Designing an antibody against a PqqD family chaperone

The target was a PqqD family peptide modification chaperone from Actinomycetota: MKTADDRAVEWVDDEAVVLNPETGDLHYLNAQAAIVYALILEHGYEGGLAEARRMFGAEKGFEGQLAELLADMVERGLLVDG

The starting antibody Fv was: VH: EVQLQQSGPELVKPGASVKVSCKASGYTFTSYIIYWVKQNHGESLEWIAYIVPASGRSFYNQKFQGKATVTLDKSSSTAFMHLNSLTSEDSAVYYCARFLPVSLFWGQGTLVTVSA VL: QAVVTQESALTTSPGETVTLTCRSSTGAISKDVTVNWVQEKPDHLFSGLIGVRNYRFPGVPARFSGSLTGDKAVLTITGAQTEDEAIYFCALSHRNRWVFGGGTKLTVL

The predicted pose of the binder on its target:
């Protein structure tokens, strides 16, 4: 898994809007989703998930939230097979 | 390895213009914002502008509106800042910086000296 | 426009814990403001240290940590080393618009 190469990303502080050029859809990422996406951009998929767990892993229910975020990013084409 | 390589120092006369370049390498240029920052004589810092390489959209600190223009060239992964109508108050070191919420890399700086 | 205030200078010794502070003239630092910490070493060498939610950037030593205490952002160096002698800036950001503090010159003797 990796971030898709041809996405237009606009960052506003710790949030983002991503354009998927294949669908024309705009995807808003709230702060948690945007930070996870940024960590994957910076560290790759496995490294980014490790950093996300270090940053948020003490929060109750984080693994479930992370799984939902990742599934949504795959569905929307923000994450693709590497 | 991530690098932001800025153009060399500029010595110019009042009223002239300069164009500072910032060549990015080692990462996906369109996934990150590029900021431009001024470091004044007293070492104080001010943001000038940022540009979104994915869209080419640029945004300015009101203080630098009309003074600075930022642009980019995706094919060379290079950002540019143009400063016009230079005065001695524009003498400073100028930096580009690559931004994400979880990382911040700085170029080495470009010294601009405006001297009569 | 907000003014961001830092100590102008601090002196510490190797092994000591030192804290650097960062305050906004507008009072409390609201949740929609992000705090970044930046280090300047000699010859204009700038490095990011701490970003959103006090995330320590890759390669930054574990002795650096950020926190928000009351109305202040705080950078803590636990067990300062001589190589930590530098100028430290905080930057408060709202909607990508940054306001930098004046910088704290840290001397390690």
């Amino acid at each position: 898994m990796k971030t898709a190469d041809d996405r237009a990303v606009e960052w506003v502080d710790d949030e983002a809007v991503v354009l998927n050029p294949e669908t024309g859809d705009l995807h808003y990422l709230n702060a948690q989703a945007a930070i996870v996406y940024a960590l994957i951009l910076e560290h790759g998929y496995e490294g980014g998930l490790a950093e996300a767990r270090r940053m948020f892993g003490a929060e109750k229910g984080f693994e479930g939230q992370l799984a939902e975020l990742l599934a949504d990013m795959v569905e929307r084409g923000l994450l693709v097979d590497g | 390895e991530v690098q932001l390589q800025q153009s060399g120092p500029e010595l110019v006369k009042p009223g002239a213009s300069v164009k500072v370049s910032c060549k990015a390498s080692g990462y996906t240029f369109t996934s990150y914002i590029i900021y431009w920052v001024k470091q004044n004589h007293g070492e104080s810092l001010e943001w000038i502008a940022y540009i979104v390489p994915a869209s080419g959209r640029s945004f300015y600190n009101q203080k630098f509106q009309g003074k600075a223009t930022v642009t980019l060239d995706k094919s060379s992964s290079t950002a540019f800042m143009h400063l016009n109508s230079l005065t001695s108050e524009d003498s400073a070191v100028y930096y580009c910086a690559r931004f994400l919420p979880v990382s911040l890399f700085w170029g080495q700086g470009t010294l601009v000296t405006v001297s009569a | 426009q907000a003014v961001v205030t830092q100590e102008s200078a601090l002196t510490t010794s190797p092994g000591e814990t030192v804290t650097l502070t960062c305050r906004s003239s507008t009072g409390a630092i609201s949740k929609d403001v992000t705090v970044n910490w930046v280090q300047e070493k000699p010859d204009h060498l700038f490095s990011g240290l701490i970003g959103v939610r006090n995330y320590r950037f890759p390669g930054v030593p574990a002795r650096f940590s950020g926190s928000l205490t009351g109305d202040k952002a705080v950078l803590t160096i636990t067990g300062a080393q001589t190589e930590d002698e530098a100028i430290y800036f905080c930057a408060l950001s709202h909607r990508n618009r940054w306001v930098f503090g004046g910088g704290t010159k840290l001397t390690v003797l």

The site joined a strand at target A8 to V12, its neighboring loops, and a helical face including I35, A38, L39, E42 and M55. Antibody residues are numbered sequentially along each chain. Every structure and binding outcome here was computed, and none came from an experiment. Each mutant was compared with the parent sequence, meaning the best design so far.

Heavy-chain R98Y, in CDR-H3, was predicted to destabilize the complex. Arginine had formed a salt bridge with target E42, whereas tyrosine found no steady partner. Heavy-chain S103 also lost its hydrogen bond to E42, and new contacts elsewhere apparently did not compensate. The change was dropped.

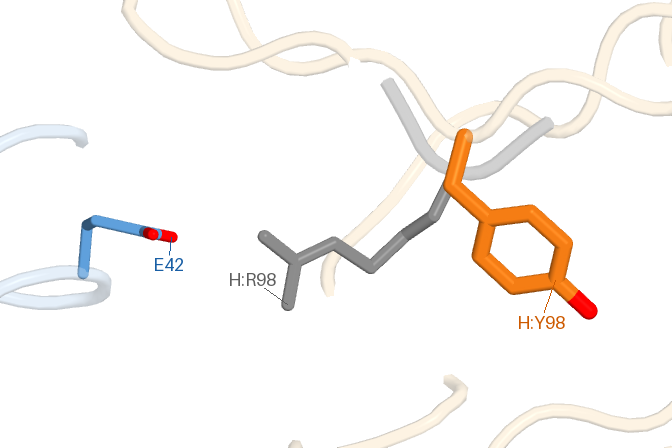
Heavy-chain R98Y near target E42, with the old side chain gray, the new one orange and target residues blue. These views use one predicted model apiece and draw its polar contacts as dashes; a bond that most other predictions lack is treated as absent in the text.

Light-chain R53D, in CDR-L2, was predicted to be harmful. Arginine had rested against target I35, M55 and F56, which aspartate scarcely reached. Arginine's long hydrocarbon stem probably suited this nonpolar patch better than a short acid, and it stayed.

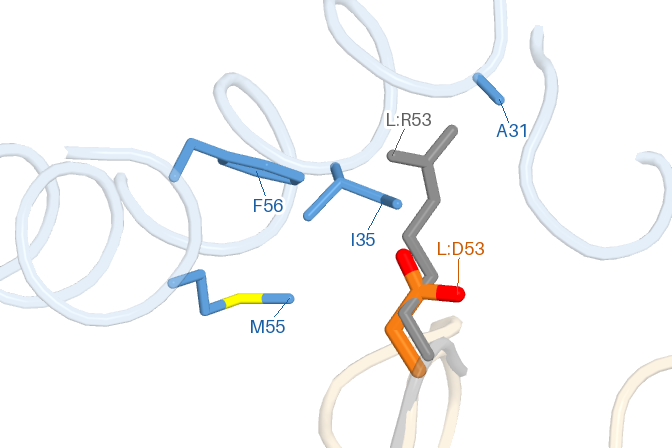
Light-chain R53D with target A31, I35, M55 and F56.

Heavy-chain S31H and I33L, both in CDR-H1, were together predicted to stabilize the complex. Histidine retained serine's contact with target L41 and the main-chain hydrogen bond to W11. It also lay against D5 and hydrogen-bonded to the backbone of A4 and D5. Leucine met W11 as isoleucine had. Histidine's longer reach offered a plausible explanation, but neither change was tested alone. Both entered the parent sequence.

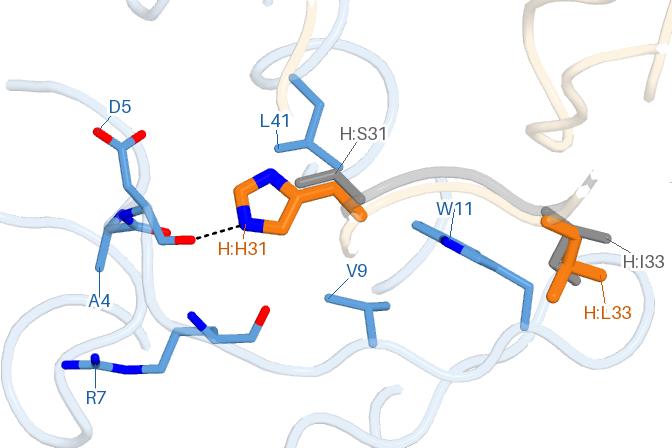
Heavy-chain S31H and I33L with target A4, D5, R7, V9, W11 and L41.

Combining heavy-chain L33V and P101N was predicted to be very harmful. Valine still touched target W11, but asparagine in CDR-H3 kept only proline's contact with D14 and lost W11. Removing a rigid, nonpolar ring from beside the tryptophan may have been costly, although the smaller valine could also have contributed. Neither was kept.

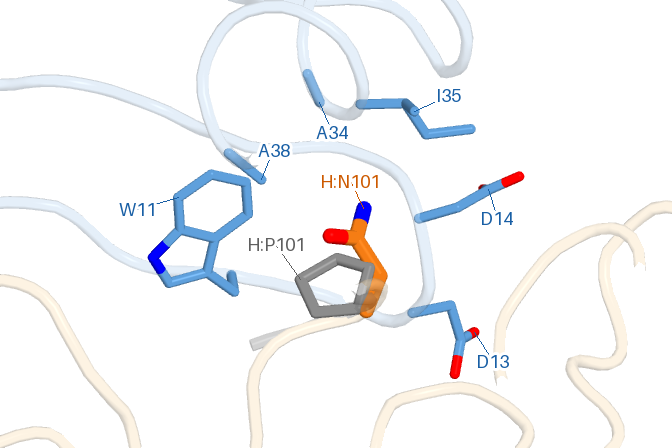
Heavy-chain P101N with target W11, D13, D14, A34, I35 and A38.

Light-chain R95H, in CDR-L3, was predicted to be harmless, without any clear gain. Both residues hydrogen-bonded to target D13 through their own backbone, which likely made the side chain unimportant. The parent sequence retained arginine.

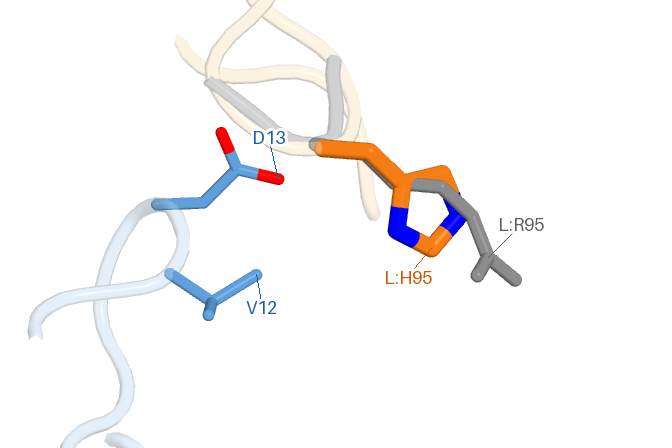
Light-chain R95H beside target V12 and D13.

Predicted stability hardly moved with heavy-chain R57T, in CDR-H2. Threonine gave up arginine's salt bridge to target E10 and made no lasting contact in its place. Charge pairs can contribute little when water competes for them, which may have applied here. The change was not adopted.

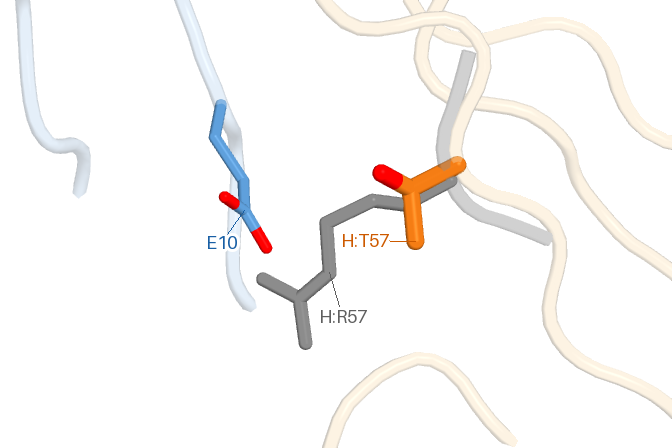
Heavy-chain R57T near target E10.

Heavy-chain L100I, in CDR-H3, was predicted to be helpful and joined the parent sequence. Leucine had touched target W11, A38 and E42, while isoleucine in this model touched W11 and A38. The contacts did not explain the gain. Isoleucine branches closer to the backbone, and may have fitted better or steadied the loop.

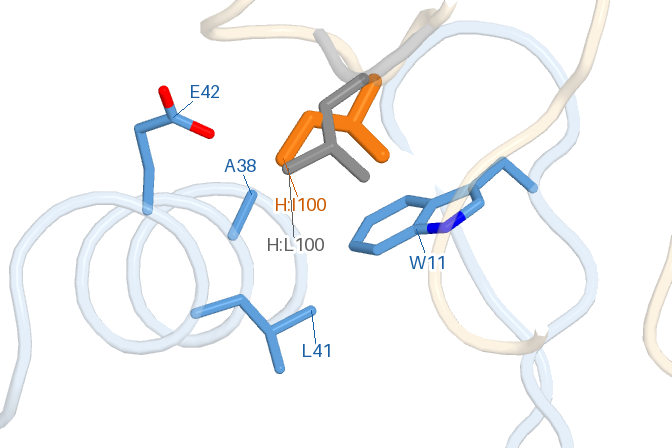
Heavy-chain L100I among target W11, A38, L41 and E42.

For light-chain H94K, in CDR-L3, the prediction was neutral. Histidine and lysine both only grazed target D13, so the added positive charge formed no salt bridge with the nearby acid. Histidine remained.

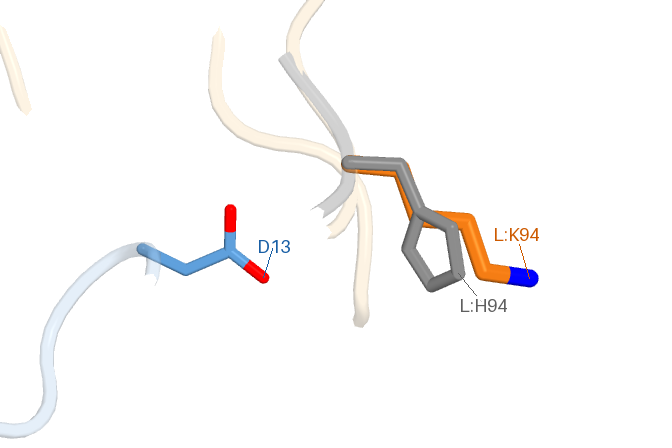
Light-chain H94K near target D13.

Heavy-chain R98P with I100P was predicted to destabilize the complex severely, and was discarded. The parent residues had paired with target E42 and packed against W11 and A38. The mutant could not be placed reliably, so its contacts were unknown. Proline lacks both a charge and a backbone NH, and these prolines may have distorted CDR-H3 as well as removing the salt bridge.

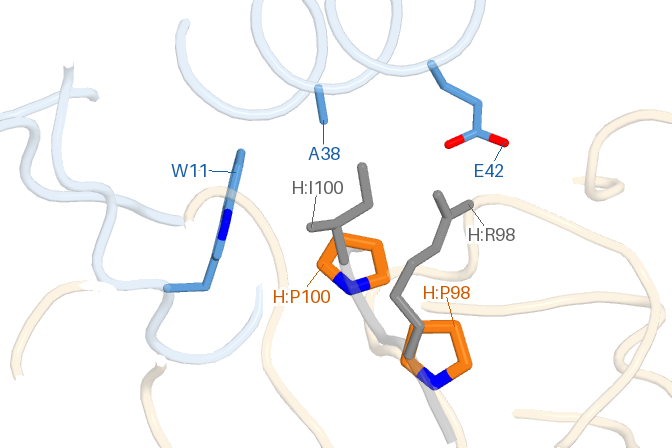
Heavy-chain R98P and I100P, laid onto the earlier design's pose, with target W11, A38 and E42.

Heavy-chain S55N, in CDR-H2, left predicted stability about the same. Serine had only brushed target E10, whereas asparagine hydrogen-bonded to it. Heavy-chain H31 also bonded to the backbone of A4 in this model. As with R57T, a polar contact to E10 seemed to matter little, and the change was left out.

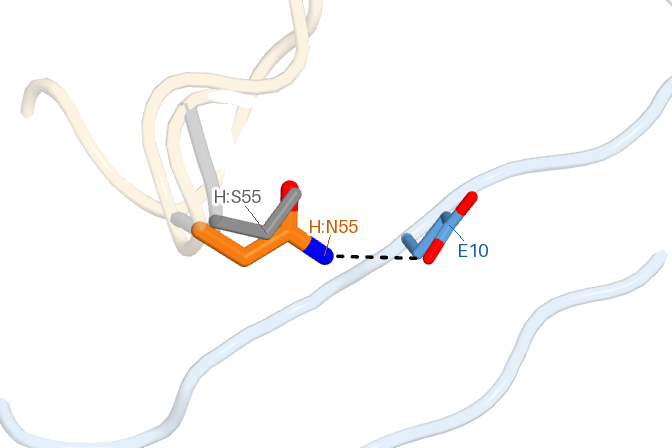
Heavy-chain S55N beside target E10.

Light-chain S93T, in CDR-L3, was predicted to be harmless. Threonine lost serine's hydrogen bond to target D13, and light-chain V52 lost contact with D14. These interactions were apparently dispensable, but with no gain the parent sequence kept serine.

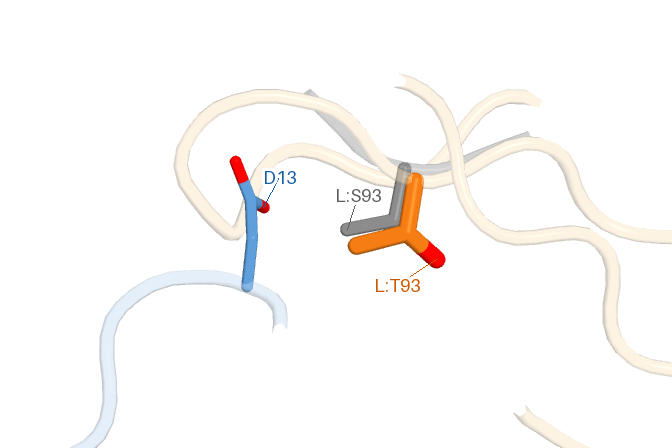
Light-chain S93T next to target D13.

Heavy-chain A54G, in CDR-H2, was predicted to stabilize the complex. Alanine had pressed against target A8, which glycine hardly touched. Meanwhile, heavy-chain T30 gained a hydrogen bond to the backbone of R7, H31 bonded to that of A4, and Y32 packed against E42. Removing the methyl group may have let neighboring CDR-H1 settle closer to the target. Glycine was carried forward.

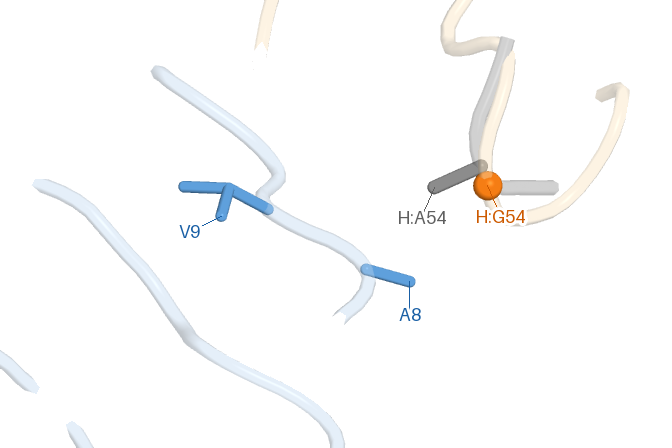
Heavy-chain A54G with target A8 and V9.

Together, heavy-chain T28S and S103N were predicted to make little difference. In CDR-H1, position 28 lost a marginal contact with target D5, while in CDR-H3 asparagine preserved serine's hydrogen bond and packing with E42. Heavy-chain H31 shifted from D5 toward R7 and V9. Either small polar residue seemed able to serve E42, and the parent sequence stood.

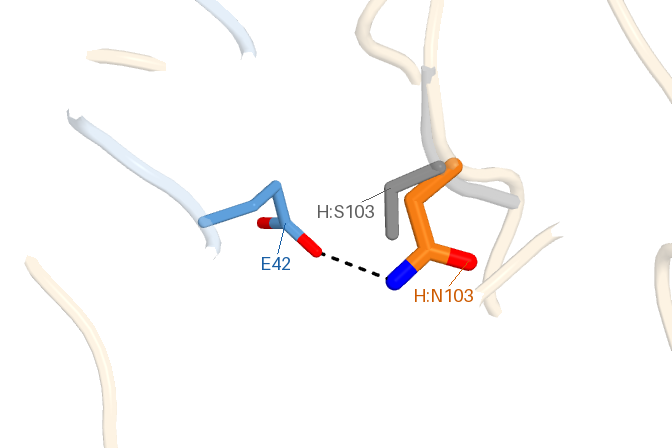
Heavy-chain S103N beside target E42.

A large destabilization was predicted for heavy-chain I100W with light-chain R95L. Isoleucine in this parent had contacted target W11, A38 and E42. Tryptophan kept W11 but left the helix for D13, hydrogen-bonding to its backbone, and heavy-chain H31 lost contacts with A4 and D5. Light-chain L95 preserved the main-chain bond to D13. The bulky tryptophan was the likelier cause, though it was not tested alone. Both changes were dropped.

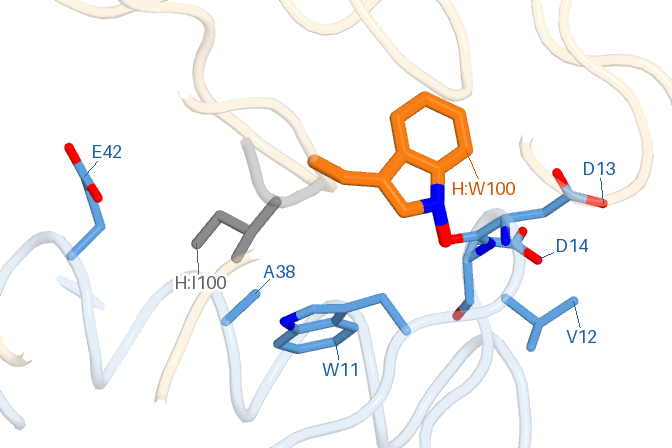
Heavy-chain I100W with target W11, V12, D13, D14, A38 and E42.

Heavy-chain V102L with light-chain R53K was predicted to be harmful. In CDR-H3, leucine added target I35 to valine's contacts with A38 and L39. Lysine kept I35 and F56 but lost M55. Light-chain V52 also lost I35, and light-chain Y55 lost its hydrogen bond to E51. Crowding by leucine or poorer coverage by lysine could have been responsible, and neither was retained.

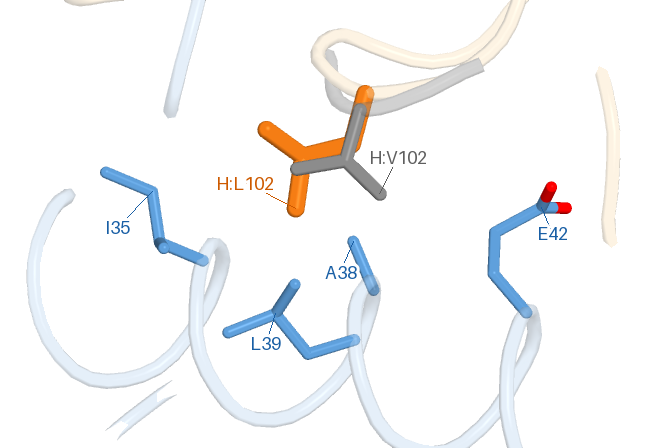
Heavy-chain V102L with target I35, A38, L39 and E42.

Heavy-chain G54I and V102M were jointly predicted to destabilize the complex strongly, and were not kept. Isoleucine restored packing against target A8, but the bond from heavy-chain T30 to the R7 backbone disappeared. Methionine, like leucine before it, reached beyond A38 and L39 to I35, while light-chain V52 again lost that contact. Both enlargements may have displaced useful neighbors, though their effects could not be separated.

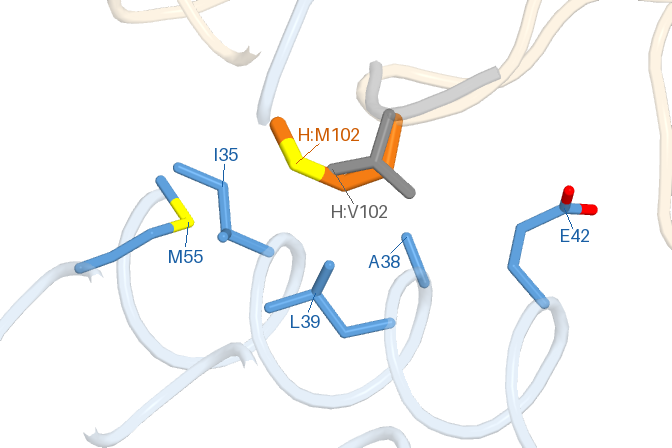
Heavy-chain V102M with target I35, A38, L39, E42 and M55.

The best design carried heavy-chain S31H, I33L, A54G and L100I, with the light chain unchanged. Its interface was modelled with confidence, and it was predicted to be far more stable in complex than the starting antibody.

Its sequence was: VH: EVQLQQSGPELVKPGASVKVSCKASGYTFTHYLIYWVKQNHGESLEWIAYIVPGSGRSFYNQKFQGKATVTLDKSSSTAFMHLNSLTSEDSAVYYCARFIPVSLFWGQGTLVTVSA VL: QAVVTQESALTTSPGETVTLTCRSSTGAISKDVTVNWVQEKPDHLFSGLIGVRNYRFPGVPARFSGSLTGDKAVLTITGAQTEDEAIYFCALSHRNRWVFGGGTKLTVL

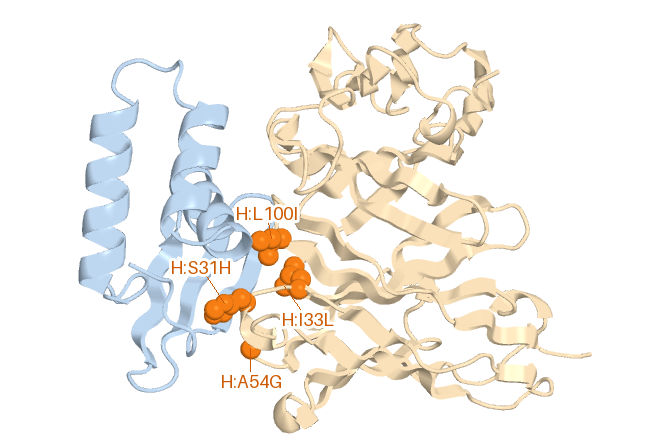
The final complex, with the target pale blue, the antibody pale orange and side chains that differ from the start as orange spheres.

Overall, the predictions favored compact nonpolar side chains around target W11, A38 and L39, supplied by heavy-chain L33, I100, P101 and V102. They favored a positive partner for target E42 in heavy-chain R98, supported by polar groups at heavy-chain 32 and 103. Along the target's N-terminal loop and strand, the preferred arrangement was glycine at heavy-chain 54, with heavy-chain T30 and H31 bonding to the target backbone. The patch of target I35, M55 and F56 was best served by the long arginine at light-chain 53.

Side-chain contacts to target E10 and D13 seemed more negotiable. The predictions argued against losing the E42 salt bridge or placing a short acid at light-chain 53. With less certainty, because the changes came in pairs, they also argued against bulk at heavy-chain 54, 100 and 102, new prolines in CDR-H3, and replacing heavy-chain P101 with a polar residue.